Mutating a nanobody against a MarR family regulator

The target was a MarR family DNA-binding transcriptional regulator from Bacillaceae.

Target sequence: MSDQDFFHLLNQKVRFINKQLNDCLSQYGLYKSQWSVLFLLNKEGAMTQTEITHYFHVEAPTVTRTLKRMEANNWVKRVQGNDKRERLIDLTEMAKQRYGEIEKAISEQERKMVANLSNTEKQKLYNLLQKLG

Starting nanobody, numbered sequentially rather than by an antibody scheme: QVQLAESGGGLVQAGGSLRLSCAASGRTHSKPPPGWFRQAPGKERDFVAGIFRINGLPYYADSVKGRFTITRDNYKNTLYLQMDSLKPEDTAVYYCKGKAYDVETGEYYVVWGQGTLVTVSS

In silico complex, binder last:
């Protein structure tokens, strides 16, 4: 097995996972990237755009466009922080109220996608993936 | 209210090392603060290092990457910054940054410590 074969398979599986999650999320008007922002904010609390950019390891304009779209669709809001140049991004009340149902739908899809793996296999795969990079 | 207390600052020769600590106290379920910032004289407060609660992974400003190491101790509610290979341009007041939840407004707000001075002589 060449390194190229390995990475072609890995990328194919990531695309499959993202498609399944995007299909699930479409009923809520969300893409997987936007769900990732909601998940992060739910776990971390309100964050600056700079902190969000650091978490995702993507270019700042990509995060800016994602947040603008989510703000326009009432998933996130900008709130005053202590520093006027650095506003916090937080979940809206609508996002907080709907978070649990969306998380449940996502969890059901994730469970289906890993149904063929034992708990031992999931742990081994997790440990192997941490070795990349 | 969440209270943050920095310690470990001082005077050190270039090339030396210091270890900063930030202890968080206050509210139920207090957690270590997520990051360090610094402010040199006449300059704005700049990001130095952070650590995410969700996955425990650190992230750094380019100017300190490879020289500074951020860690946390969830048991002591303490954030650490190990600073190695210090340079005169690292001279600044170092602050830890935390977040607190205001139950009255339902919103998060930023909490800063009082700062600890680090002076790096040439």
């Amino acid at each position: 097995m060449s390194d190229q074969d390995f990475f072609h398979l890995l990328n194919q599986k990531v695309r499959f996972i993202n498609k399944q999650l995007n299909d699930c999320l479409s009923q809520y008007g969300l893409y997987k990237s936007q769900w990732s922002v909601l998940f992060l904010l739910n776990k971390e609390g309100a964050m600056t755009q700079t902190e969000i950019t650091h978490y995702f390891h993507v270019e700042a304009p990509t995060v800016t466009r994602t947040l603008k779209r989510m703000e326009a669709n009432n998933w996130v809001k900008r709130v005053q922080g202590n520093d006027k140049r650095e506003r916090l991004i937080d979940l809206t009340e609508m996002a907080k109220q709907r978070y649990g149902e969306i998380e449940k739908a996502i969890s059901e899809q994730e469970r289906k996608m890993v149904a063929n793996l034992s708990n031992t296999e999931k742990q081994k795969l997790y440990n192997l993936l941490q070795k990349l990079g | 209210q969440v209270q943050l207390a920095e310690s470990g600052g001082g005077l050190v020769q270039a090339g030396g090392s210091l270890r900063l600590s930030c202890a968080a106290s206050g509210r139920t379920h207090s957690k270590p603060p997520p990051g360090w910032f610094r402010q040199a004289p006449g300059k704005e407060r700049d990001f130095v290092a952070g650590i995410f609660r969700i996955n425990g992974l650190p992230y750094y400003a380019d100017s300190v990457k490879g020289r500074f190491t951020i860690t946390r101790d969830n048991y002591k509610n303490t954030l650490y910054l190990q600073m190695d290979s210090l340079k005169p341009e690292d001279t600044a007041v170092y602050y830890c940054k935390g977040k607190a939840y205001d139950v009255e407004t339902g919103e998060y707000y930023v909490v800063w410590g009082q700062g600890t001075l680090v002076t790096v002589s040439s």

All structures and outcomes here were computed, not measured, and real binding may differ.

1. The first round applied R53Y/E107W to the starting nanobody, our initial reference. In CDR2, Arg53 lay against target Glu44 and made a backbone hydrogen bond to it, while Glu107 in CDR3 had no steady partner. The pair was predicted to be affinity-neutral and was not kept. Tyr53 preserved both contacts, perhaps because a backbone bond asks little of the side chain. Trp107 reached target Val79 without evident benefit.

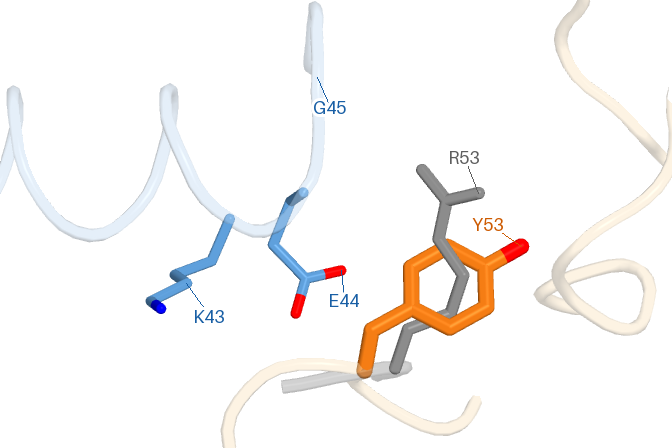
R53Y, with the old side chain in gray, the new in orange, and target Lys43, Glu44 and Gly45 in blue. These views use one predicted model apiece and draw its polar contacts as dashes; the text goes by what most predictions agree on, which may be fewer bonds.

2. R53P/Y59R changed that same arginine along with CDR2's Tyr59, which rested on target His54. It left the nanobody a far weaker predicted binder, with no reliable pose, and was dropped. Proline may have distorted the backbone beside target Glu44, or arginine may have been a poor substitute for aromatic packing.

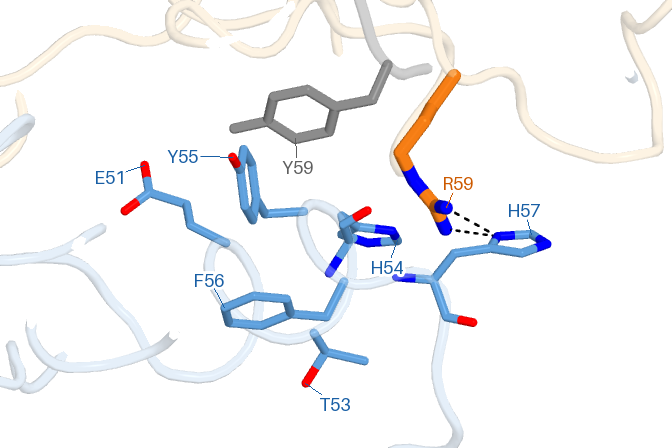
Y59R near target Glu51, His54 and Tyr55.

3. N55L replaced a CDR2 asparagine that only grazed target Tyr55. Engagement was predicted to be enhanced, and this became the reference. Leu55 merely brushed target Tyr126, but binder Lys99 gained a salt bridge to target Glu51, and binder Tyr109 met target Asn82. The benefit may have come from a small shift in how the nanobody sat.

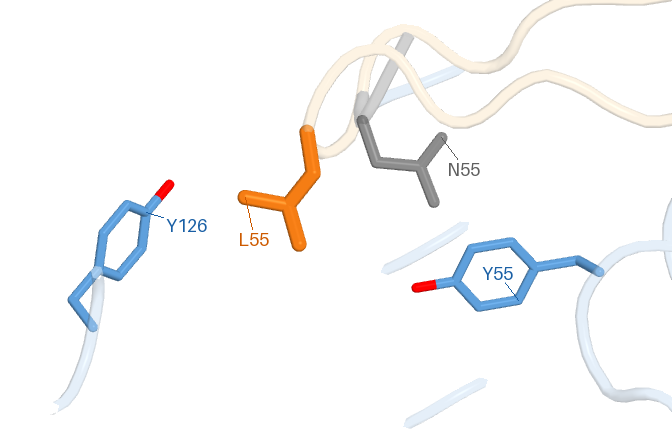
N55L with target Tyr55 and Tyr126.

4. K99M/Y108A altered CDR3. Lys99 touched target Ala46, bonded to its backbone and paired with Glu51, while Tyr108 covered target Gly45, Ala46 and Asp90. The variant was expected to bind far less tightly than the reference and was discarded. It could not be placed with confidence. Losing the charged amine, the broad ring or both probably undid the hold on this target loop.

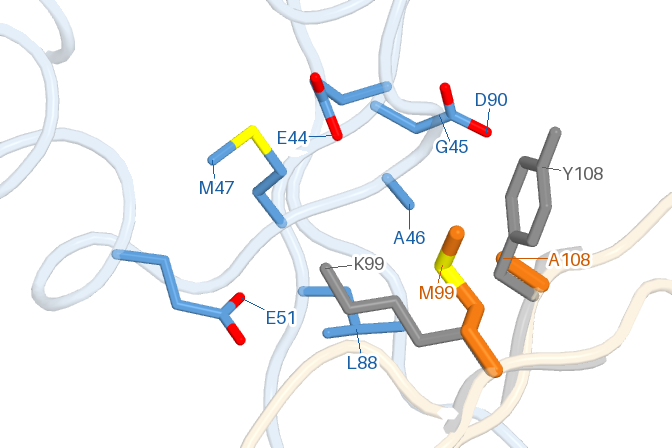
K99M/Y108A near target Gly45, Ala46, Glu51 and Asp90.

5. Consider I54L/K99N, which changed Lys99 again, together with CDR2's Ile54. That isoleucine nestled among target Phe39, Leu40, Lys43 and Tyr55 and made a backbone hydrogen bond to Glu44. Predicted affinity fell sharply, so the reference stood. No dependable pose emerged. Asparagine lacks lysine's reach and charge, and leucine branches differently from isoleucine, so either could have been responsible.

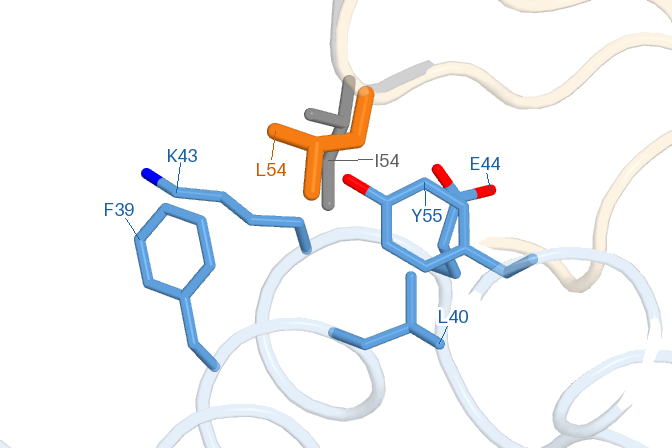
I54L among target Phe39, Leu40, Lys43, Glu44 and Tyr55.

6. R53K/P58T changed the arginine beside target Glu44 and a CDR2 proline with no lasting target contact. Per the model, it probably boosted affinity, and both mutations joined N55L in the reference. Lys53 kept arginine's contacts, and Thr58 found no partner. Binder Leu57 now met target Tyr55, and binder Trp112 hydrogen-bonded to target Asp83. However, binder Lys99 lost its salt bridge, and binder Arg45 approached the like-charged target Arg85. CDR2 may have settled better, though neither mutation could be credited alone.

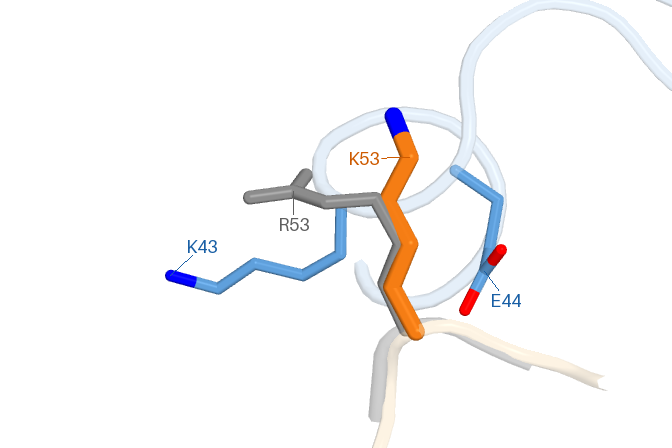
R53K beside target Lys43 and Glu44.

7. V103T changed a CDR3 valine that made no consistent contact with the target. It was computed to be affinity-neutral and was not carried forward. Thr103 also stayed clear, which may explain the tolerance. Elsewhere contacts were traded: the binder's own Glu44 gained a salt bridge to target Arg85, for example, while its Trp112 lost the bond to target Asp83.

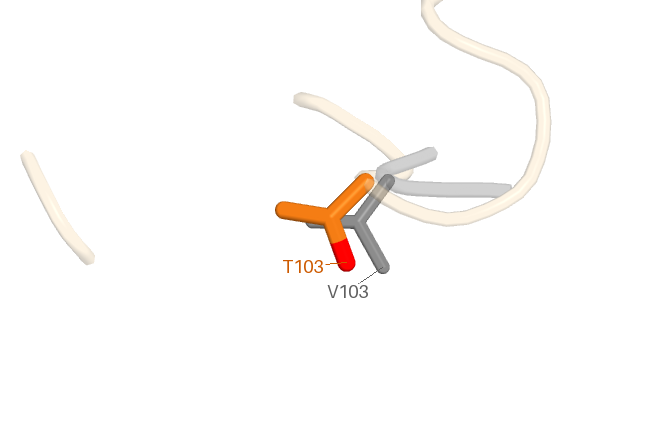
V103T, with no target residue near enough to draw.

8. F52K/I54D replaced Ile54 and its CDR2 neighbor Phe52, which lay against target Glu44, Met47, His54 and Tyr55. This left a much weaker binder in the prediction, and it was set aside. The model found no convincing complex, plausibly because burying charges against a largely hydrophobic patch means stripping away their water.

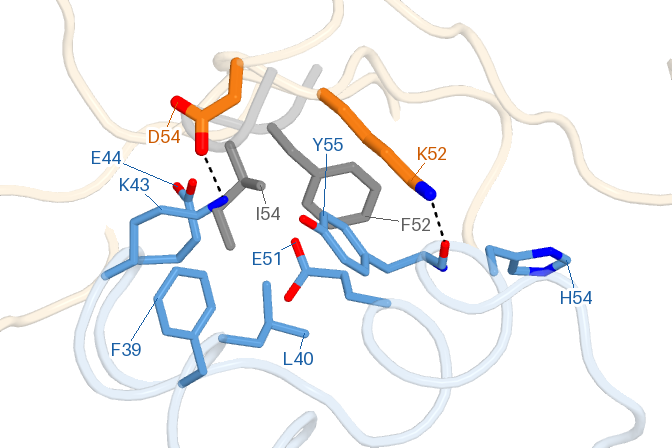
F52K/I54D near target Phe39, Leu40, Glu44, His54 and Tyr55.

9. Y59P removed the binder ring resting on target His54. Engagement was predicted to be severely impaired, and the tyrosine stayed. The pose was too uncertain to read. As in round 2, losing the ring may have mattered, although proline could also have disturbed the backbone.

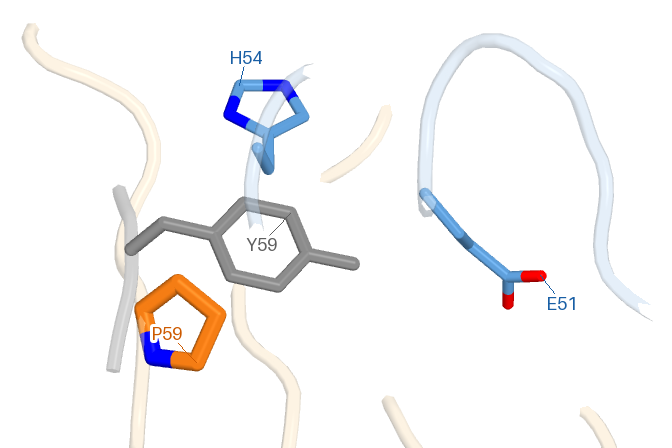
Y59P beside target Glu51 and His54.

10. L57P/Y108A changed Leu57, which leaned on target Tyr55, and Tyr108, which covered target Gly45, Ala46 and Asp90. The variant was expected to bind much less tightly than the reference and was dropped. No trustworthy pose was found. Sharing Y108A with round 4 suggested that this ring mattered, but that mutation was never tested alone.

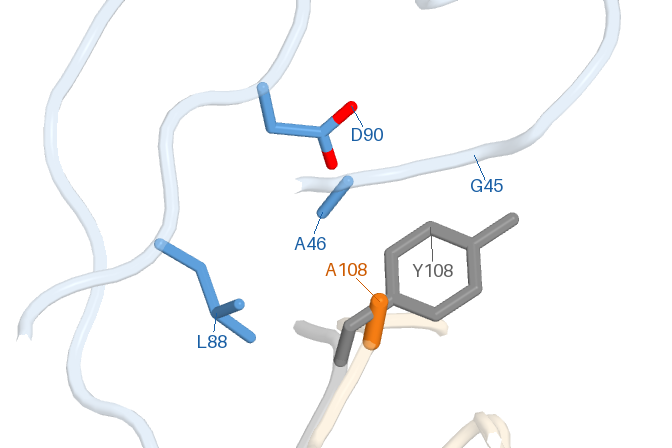
Y108A near target Gly45, Ala46, Leu88 and Asp90.

11. Now take L55G/V110F. In the reference, Leu55 sat against target Tyr126, and CDR3's Val110 against target Glu86 and Leu88. Modelled affinity was greatly lowered, and neither mutation was kept. Gly55 made a backbone hydrogen bond to target Gln130, while Phe110 retained valine's packing and added a backbone bond to target Asn82. However, binder Lys97 lost its salt bridge to target Glu51, and binder Glu107 left target Val79. Glycine may have loosened CDR2, or the larger ring may have displaced CDR3.

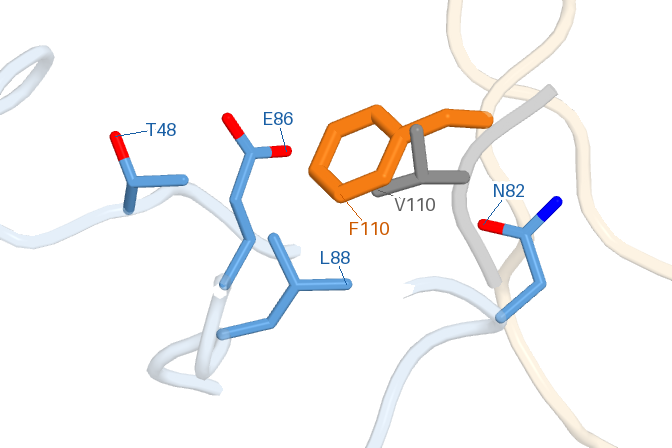
V110F among target Thr48, Asn82, Glu86 and Leu88.

12. F52W/I54F enlarged two CDR2 residues that both touched target Glu44 and Tyr55. According to the model, it probably lowered affinity a great deal, so the reference held. The nanobody had no well-defined placement. Both side chains remained hydrophobic, which suggested that size or shape mattered at one or both positions.

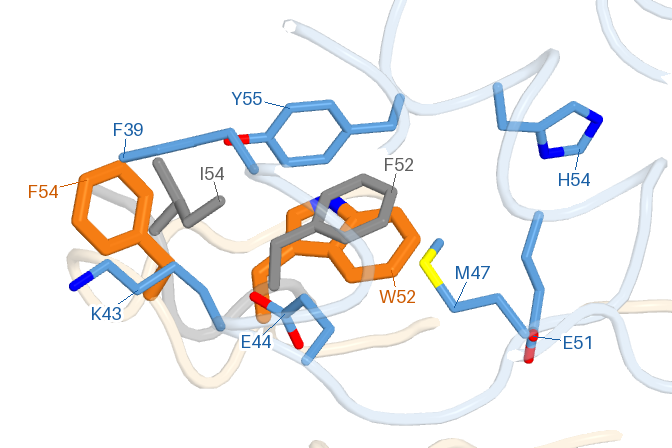
F52W/I54F near target Phe39, Glu44, Met47, His54 and Tyr55.

13. P33L replaced a CDR1 proline with no stable target contact. It was predicted to be affinity-reducing and was not adopted. Leu33 gained no partner, and binder Trp112 lost its bond to target Asp83. That bond had also vanished harmlessly in round 7, so the contacts did not explain the decline.

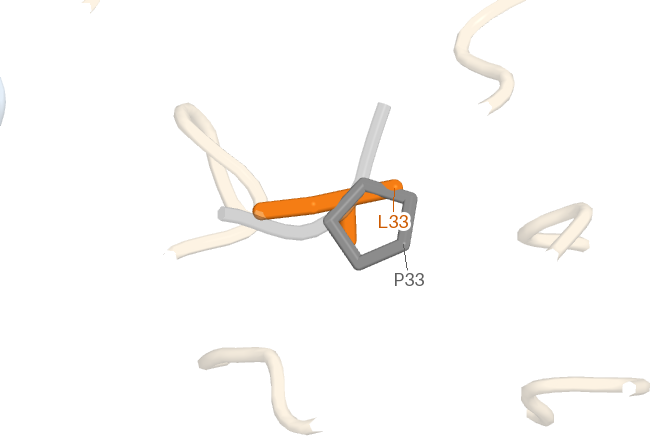
P33L, with no target residue within drawing range.

14. P32L/P33L replaced both adjacent CDR1 prolines, neither of which steadily touched the target. It left the nanobody a stronger predicted binder and became the reference. Leu32 skimmed target Glu44 and Gly45, Leu33 stayed clear, and the binder's Trp112 bond was again lost. Since P33L alone had hurt, the gain pointed to P32L, by itself or through the pairing. Such light contact explained little, but removing both prolines may have let the loop rearrange.

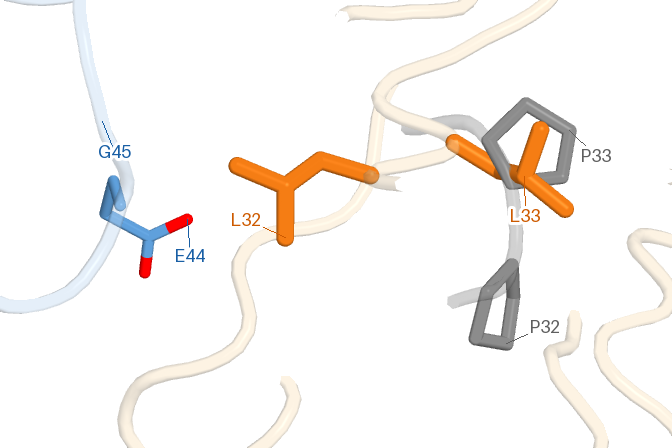
P32L/P33L near target Glu44 and Gly45, with the old binder laid onto the new pose.

15. F52A/K53M changed Phe52, which touched target Glu44, Met47, His54 and Tyr55, and Lys53, which lay against target Glu44. Engagement was predicted to be impaired, and the reference was retained. Met53 kept lysine's contacts, but Ala52 reached only target Tyr55, from which binder Ile54 withdrew. New packing by binder Phe47 on target His54 and binder Tyr59 on target Tyr55 apparently did not compensate. The missing ring seemed the likelier cause, though it was not isolated.

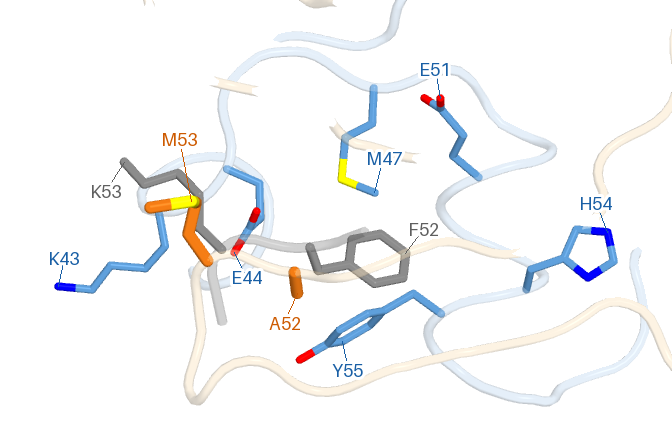
F52A/K53M near target Glu44, Met47, His54 and Tyr55.

The best design came from round 14 and carried P32L/P33L/R53K/N55L/P58T. It was predicted to bind far better than the start, with moderate confidence in its interface.

Final sequence: QVQLAESGGGLVQAGGSLRLSCAASGRTHSKLLPGWFRQAPGKERDFVAGIFKILGLTYYADSVKGRFTITRDNYKNTLYLQMDSLKPEDTAVYYCKGKAYDVETGEYYVVWGQGTLVTVSS

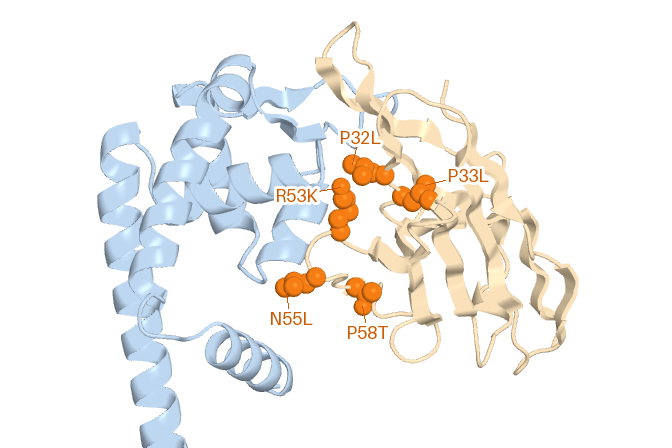
The whole final complex, with the target pale blue, the binder pale orange and side chains that differ from the start as orange spheres.

So what did this target want? In CDR2, the predictions favored well-fitted hydrophobic side chains: Phe52 against target Met47, His54 and Tyr55, Ile54 against target Phe39, Leu40 and Tyr55, Leu57 on target Tyr55, and Tyr59 on target His54. Binder position 53 kept its backbone bond to target Glu44 as arginine, tyrosine, lysine or methionine.

In CDR3, they favored positive charge, with Lys97 pairing with target Glu51 and Glu86, and Lys99 bonding to the target backbone at Glu44 and Ala46. Alongside these, aromatic Tyr108 covered target Gly45 and Ala46, and compact Val110 met target Asn82 and Leu88.

The predicted gains came from mutations around this core that preserved its chemistry. The predictions disfavored charged or bulkier pairs at binder positions 52 and 54, new prolines in CDR2, and variants lacking Phe52, Tyr59, Lys99 or Tyr108, although most of that evidence came from paired mutations.